# Refining a minibinder against an Erwinia tail fiber assembly protein

The target is a tail fiber assembly protein from Erwinia, or possibly one domain of it. Its site combines an aromatic patch, a strand flanked by loops, and an acidic helix.

Target sequence: MSYLYSMKTRGFYPAGEEEQQPYSDAGTLPDDLQAISDEDYTAFFNPPDGYYGVFDETGPHLEKVPEPDHTDENLQTAQDEYDSASEHITALQQRMDDDDYDDTNTEESVKALKATWTTYRKALRAYISSADGTKSLPAAPDA

Starting binder, 83 residues: LEEFLEALREAVRELFREILEEIRENPRKYGTFPVRPGDPPIDDGDPDAALAFGIRRYFRSPNPYVLRYIRFRLRRLFRRFFR

Co-folded model of the target and the binder:
Amino acid sequence: MSYLYSMKTRGFYPAGEEEQQPYSDAGTLPDDLQAISDEDYTAFFNPPDGYYGVFDETGPHLEKVPEPDHTDENLQTAQDEYDSASEHITALQQRMDDDDYDDTNTEESVKALKATWTTYRKALRAYISSADGTKSLPAAPDA
Amino acid sequence: LEEFLEALREAVRELFREILEEIRENPRKYGTFPVRPGDPPIDDGDPDAALAFGIRRYFRSPNPYVLRYIRFRLRRLFRRFFR
């Protein structure tokens, strides 16, 4: 079976009129269909090891699978954790401002927990300032 | 509990929409996962069906960035709900 592709939908379609009928009936058959060889179609969906299909502004082709990299994710995580730590610290400070203590949240435990979160946030600030996502993230307080 | 679970479900649906958009906008980073001939047509009137179909394909990708990105986004979402 021969195949076509559409830049508008970034998708593949059968070339035969009979095989196209379900797409025409559904109103999903694009008007910009272009030819692709059977070899290129097969390779896109069954790429050699180390490759994957990319369908961009130049059309469908293969690219090499990139090496894994955690750097951006680590920096994003550090920022998220910094914001979360800030929320914890603010909530604990509000308890202290209001003398809002009970059997579970004693004045001593609230102050200690705030100090713990403050230490963590300082480590996160240093991590973010270093901009070096290859380093291990600071350990979060045990929740 | 029922209100918490409904909020979580809606947040997951919205997250998957965001993930699909990010992947679609960055084909060189993640690869492309087009509809194959023989796949059912995507019903534009049912965005949840389109979402489920689209996400299911990405879990089988050989590109390690796809699965890492999805796991990263899910971890961030669950942290928000279980902080």

All structures and effects on binding here are computational judgments of a modelled interface, not measurements. Each step makes replacements in the working design, the best binder so far. Residues belong to the binder unless assigned to the target.

## Step 1

Tyr65 to Glu replaces a ring lying along target Pro66, Glu67 and Pro68. Arg68 to Ser replaces a side chain bonded to target His70 and Glu73. The pair is computed to be favorable and is kept.

Glu65 retains a hydrogen bond to the backbone of target Asp69, while Ser68 makes little contact. These sparser contacts do not explain the gain.

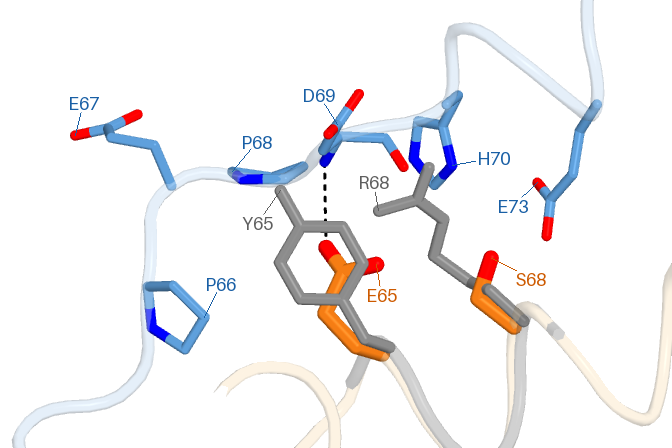
Tyr65 to Glu and Arg68 to Ser beside target Pro66 through His70 and Glu73, with old side chains gray, new ones orange and target residues blue. Dashes in these pictures mark polar contacts in a single prediction; the description keeps to bonds found in a majority of the models.

## Step 2

Arg36 to Pro and Asn63 to Phe change loop residues resting on target Phe45 and Tyr52, respectively. This is computed to be strongly unfavorable, so the working design stands.

No reliable binding pose emerges. Proline may restrict its loop, or phenylalanine may be too bulky.

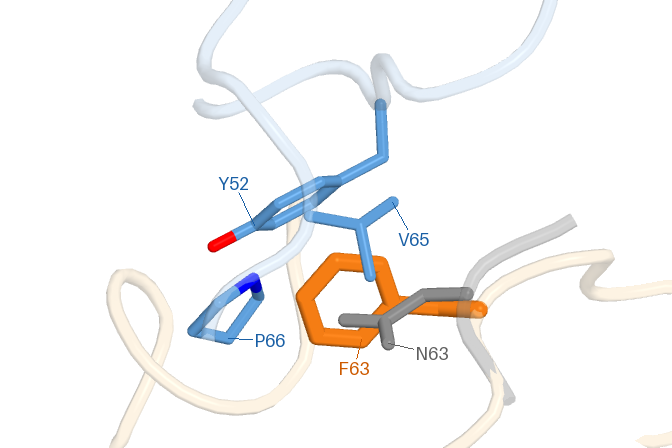
Asn63 to Phe, overlaid on the earlier pose near target Tyr52, Val65 and Pro66.

## Step 3

Ala7 to Glu and Ala50 to Gln alter helix positions without steady target contact, while Ser68 to Tyr alters one grazing target His70 and Glu73. Together they are computed to be favorable and enter the working design.

Tyr68 packs against both target residues, and Glu65 and Arg76 gain hydrogen bonds to target His70 and Gln76, respectively. The ring plausibly fills space that serine leaves open, though Glu7 and Gln50 could contribute indirectly.

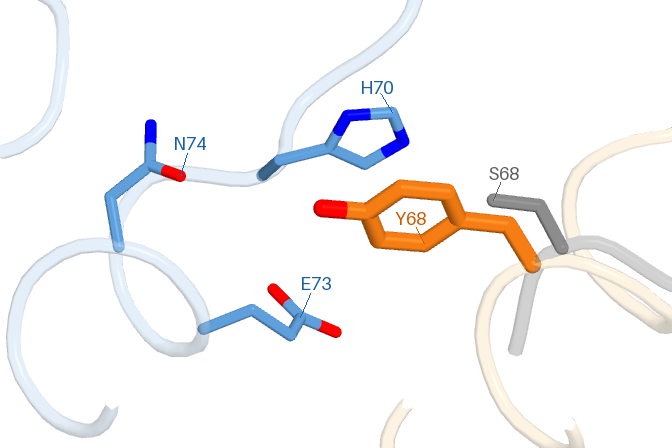
Ser68 to Tyr beside target His70, Glu73 and Asn74.

## Step 4

Phe33 to Ile and Leu67 to Arg involve a loop residue and a helix residue, neither in steady contact with the target. The combination, computed to be favorable, is carried forward.

The new side chains also lack steady contacts. However, Pro27 now meets target Asp56, Lys29 forms a salt bridge with target Asp72, and Glu65 regains its bond to the target Asp69 backbone. The loop may settle better against the site.

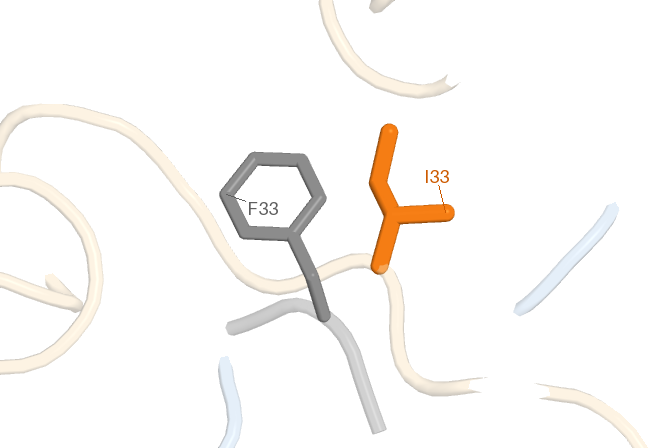
Phe33 to Ile, with no target residue near enough to draw.

## Step 5

Arg28 to His changes the salt-bridge partner of target Asp56, Glu57 and Glu63. Tyr30 to Phe and Arg36 to Ile change residues that brush target Tyr52 and rest on target Phe45, respectively. The set is computed to be highly unfavorable and is dropped.

Ile36 still meets target Phe45, while Phe30 has no steady partner. His28 hydrogen-bonds to target Asp56 and Glu63, but the salt bridges vanish, suggesting that this acidic cluster prefers a full positive charge.

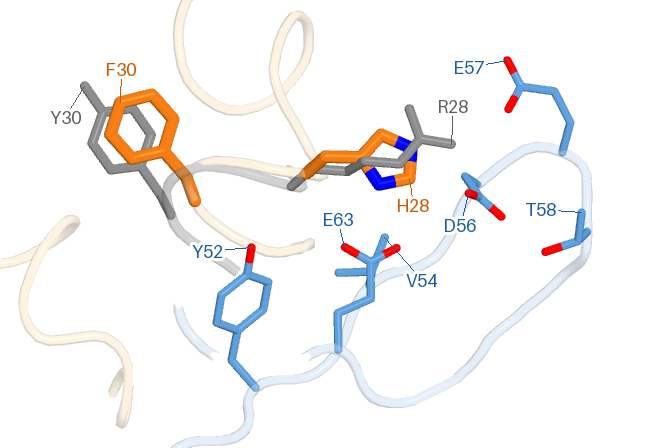
Arg28 to His and Tyr30 to Phe near target Tyr52, Asp56, Glu57 and Glu63.

## Step 6

Tyr30 to His and Tyr69 to His replace rings grazing target Tyr52 and Glu73, respectively; Phe72 to Met replaces one packed against target Glu73 and Gln76. Computed to be markedly unfavorable, the trio is discarded.

The binder's placement becomes uncertain. Losing three large rings may weaken both fold and interface.

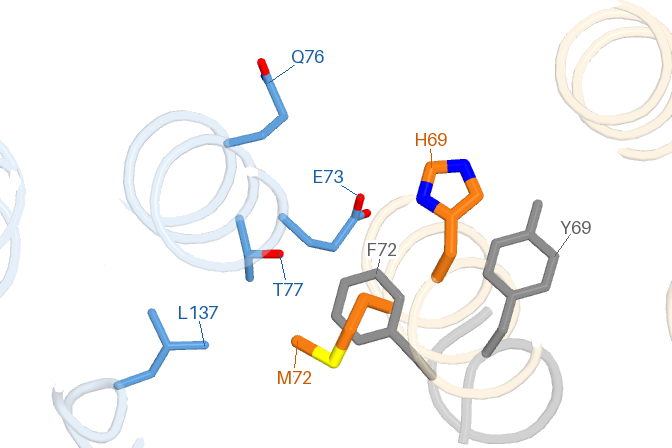
Phe72 to Met and Tyr69 to His near target Glu73, Gln76 and Thr77.

## Step 7

Lys29 to Glu reverses the charge facing target Asp72, and Tyr68 to Leu exchanges the ring on target His70 and Glu73. The result is computed to be strongly unfavorable and is not kept.

There is no dependable pose, but repulsion between Glu29 and target Asp72 is a reasonable suspect.

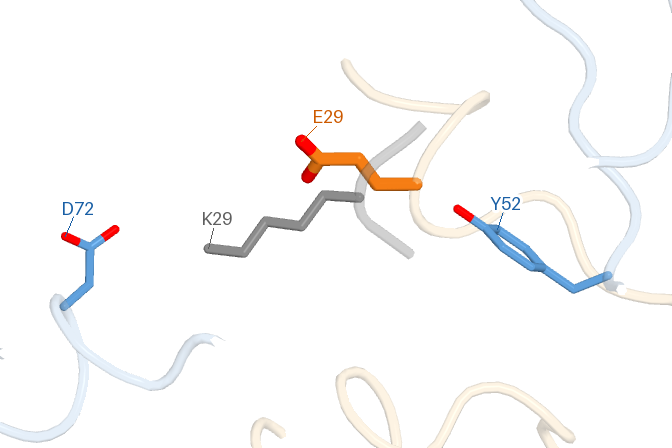
Lys29 to Glu, overlaid on the earlier pose near target Tyr52 and Asp72.

## Step 8

Arg28 to Leu and Arg36 to Tyr replace the partners of the target's acidic cluster and its Phe45. The working design stays, as this pair is computed to be very unfavorable.

Tyr36 preserves the packing, but Leu28 only brushes target Tyr52, and Thr32 loses its backbone hydrogen bond to target Gly53. Arg28's salt bridges may help hold the surrounding loop in place.

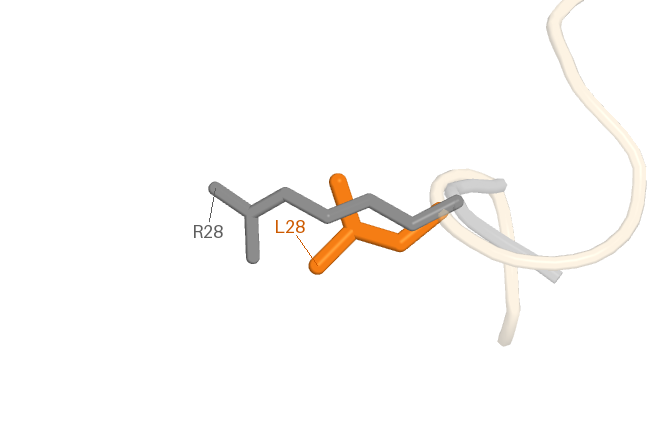
Arg28 to Leu, with the old binder overlaid on the new pose and no target residue close enough to show.

## Step 9

Gly31 to Tyr and Tyr69 to Phe alter light contacts with target Tyr52 through Val54 and target Glu73, respectively. Pro37 to Gly alters a residue nestled against target Tyr3, Phe12, Tyr13 and Pro14. The step is computed to be sharply unfavorable and is set aside.

The binder shifts, and all three new residues merely graze the target. Glycine probably cannot supply proline's rigidity or nonpolar surface.

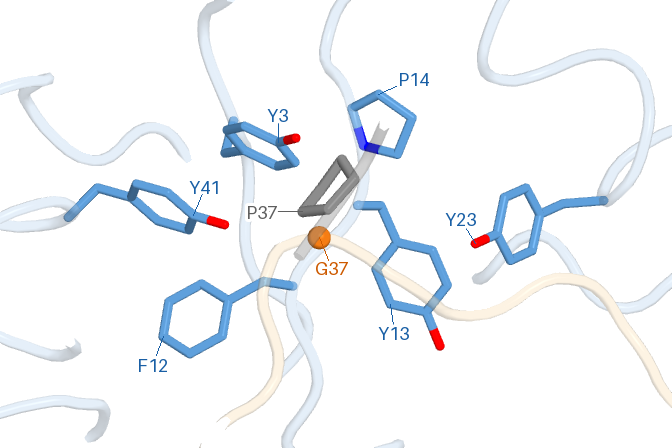
Pro37 to Gly beside target Tyr3, Phe12, Tyr13 and Pro14.

## Step 10

Pro27 to Tyr changes the contact with target Asp56, and Tyr68 to Gln changes those with target His70 and Glu73. This pairing is computed to be highly unfavorable and is rejected.

No clear pose remains. A looser loop or lost ring packing could be responsible.

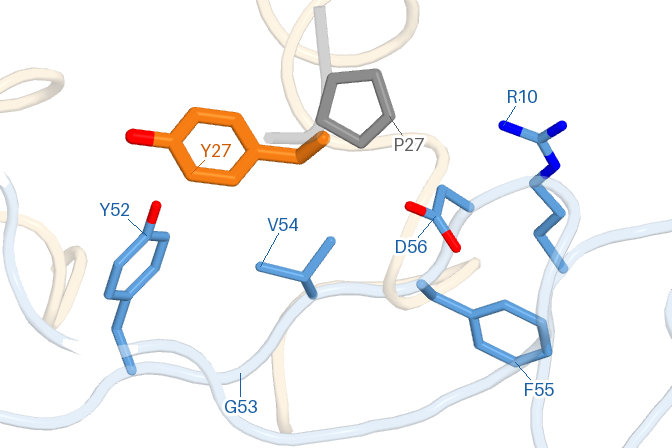
Pro27 to Tyr, overlaid on the earlier pose near target Arg10 and Tyr52 through Asp56.

## Step 11

Arg28 to Ser, Arg36 to Met and Pro62 to Met replace residues touching the target's acidic cluster, Phe45 and Tyr52, respectively. Their joint effect is computed to be strongly unfavorable, and none is retained.

In the shifted pose, Met36 still reaches target Phe45, Met62 only skims target Tyr52, and Ser28 has no steady contact. Lost charge pairing is again a likely contributor.

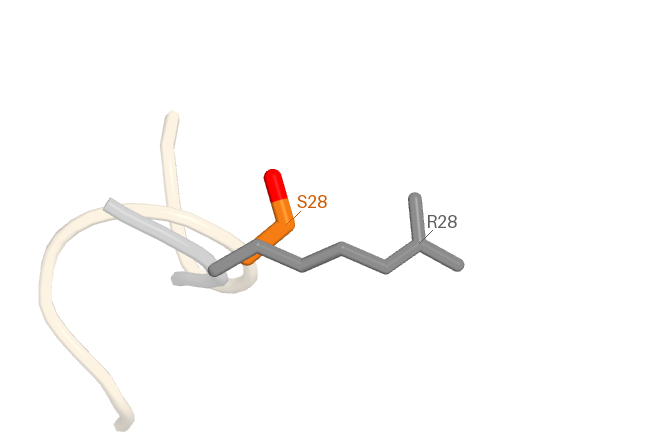
Arg28 to Ser, with the old binder overlaid on the new pose and no target residue within drawing range.

## Step 12

Arg28 to Ala and Lys29 to Arg change the partners of the target's acidic cluster and Asp72. Glu65 to Arg changes a residue touching target Pro68, Asp69 and His70. The variant is computed to be very unfavorable and is dropped.

It cannot be placed with confidence. Arginines elsewhere apparently do not compensate for Arg28, and may be disruptive themselves.

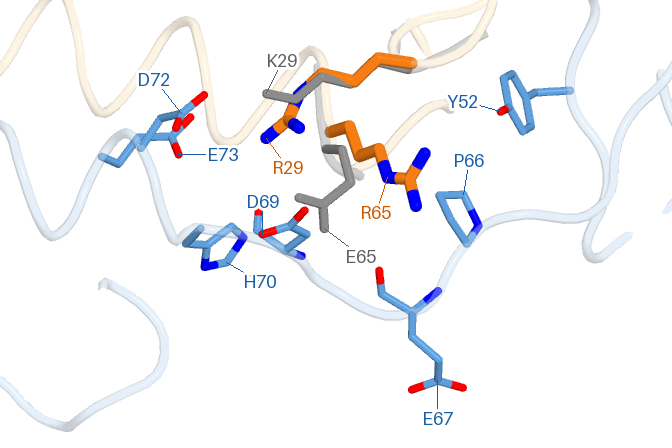
Glu65 to Arg and Lys29 to Arg, overlaid on the earlier pose near target Asp69, His70 and Asp72.

## Step 13

Lys29 to Trp replaces the partner of target Asp72, while Pro37 to Ser replaces the ring on the target's aromatic patch. Computed to be markedly unfavorable, the pair leaves the working design unchanged.

The pose is unresolved, perhaps because the loop gives up a salt bridge and nonpolar packing at once.

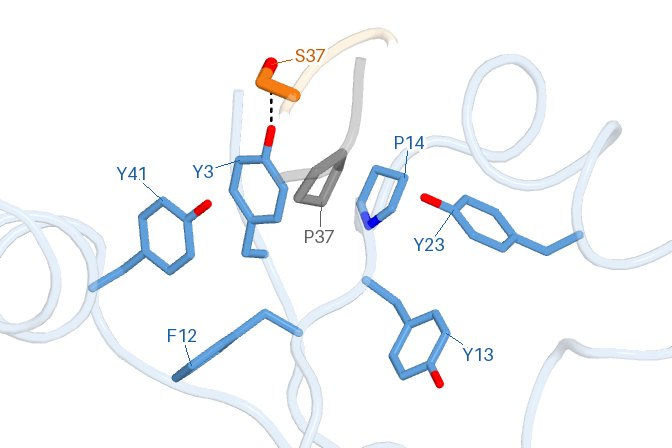
Pro37 to Ser beside target Tyr3, Phe12, Tyr13 and Pro14.

## Step 14

Asn63 to Pro alters a contact with target Tyr52, and Arg79 to Tyr alters a salt bridge with target Glu81. The change is computed to be sharply unfavorable and is discarded.

Tyr79 lies against target Asp80 and Ser84 and hydrogen-bonds to target Glu81. Yet the binder moves, and Pro62, Pro63 and Pro64 lose packing. Three consecutive prolines may distort the entry to the third helix.

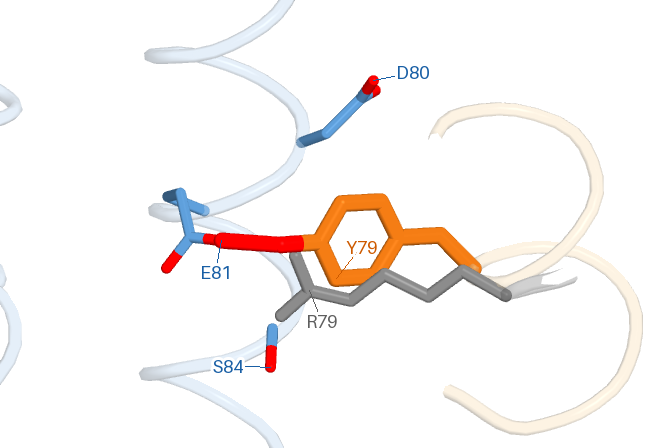
Arg79 to Tyr near target Asp80, Glu81 and Ser84, with the old binder overlaid on the new pose.

## Step 15

Pro27 to Ile and Tyr30 to Met change loop residues that meet target Asp56 and brush target Tyr52, respectively. The outcome is computed to be highly unfavorable, so neither is adopted.

No trustworthy pose is found. As in step 10, the loop may depend on proline's constrained backbone.

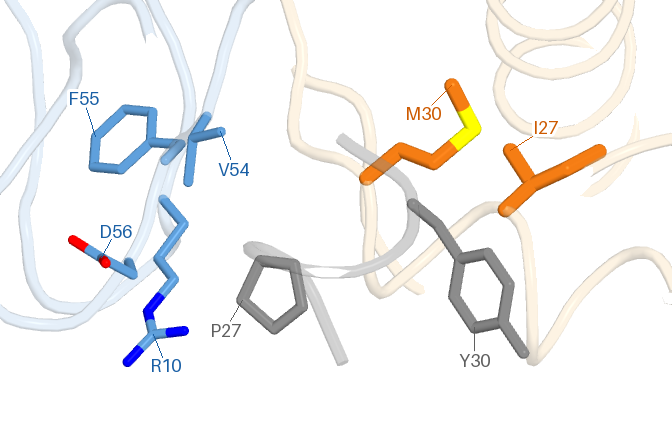
Pro27 to Ile and Tyr30 to Met, overlaid on the earlier pose near target Arg10 and Val54 through Asp56.

## Step 16

Arg28 to Ser, Gly31 to Leu and Glu65 to Val alter contacts with the target's acidic cluster, its strand around Gly53, and its Pro68 through His70. The set is computed to be strongly unfavorable and is rejected.

The binder has no well-defined placement. Lost polar bonds and crowding at position 31 are both possible causes.

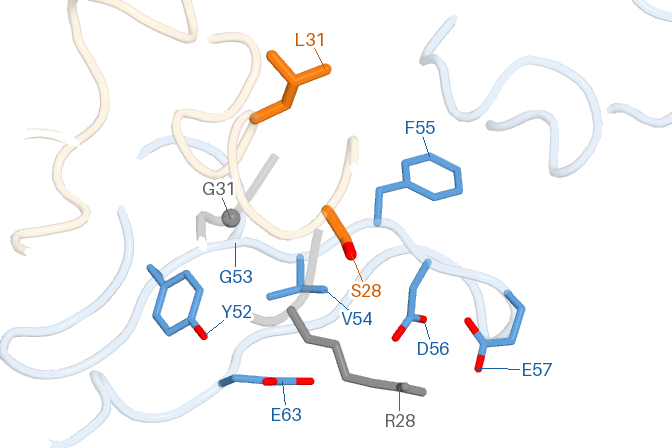
Arg28 to Ser and Gly31 to Leu, overlaid on the earlier pose near target Tyr52 through Glu57 and Glu63.

## What the predictions favor

The best design comes from step 4 and carries Glu7, Ile33, Gln50, Glu65, Arg67 and Tyr68. Together these are computed to be strongly favorable relative to the start, with a confidently predicted interface.

Final sequence: LEEFLEELREAVRELFREILEEIRENPRKYGTIPVRPGDPPIDDGDPDAQLAFGIRRYFRSPNPEVRYYIRFRLRRLFRRFFR

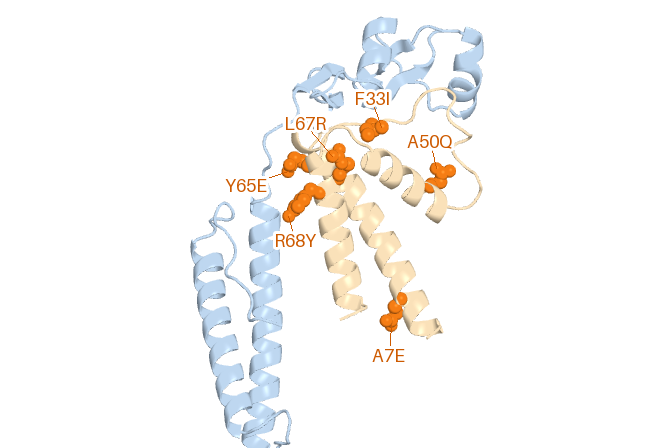
The final complex, with the target pale blue, the binder pale orange and side chains that differ from the start as orange spheres.

No replacement is tested alone, so preferences at single positions are inferences. In the binder's long loop, the predictions favor rigid Pro27, positive Arg28 and Lys29 against target acids, small Gly31, Thr32 bonded to the target strand, and Pro34 and Pro37 on the aromatic patch. Pro62 and Asn63 cover target Tyr52.

Along the third helix, they favor hydrogen-bonding Glu65, aromatic Tyr68 and Phe72, and Arg76, Arg79 and Arg83 paired with target Asp80, Glu81 and Glu87. They argue against disturbing positions 27 through 31, shrinking Pro37, or adding proline at 36 or 63.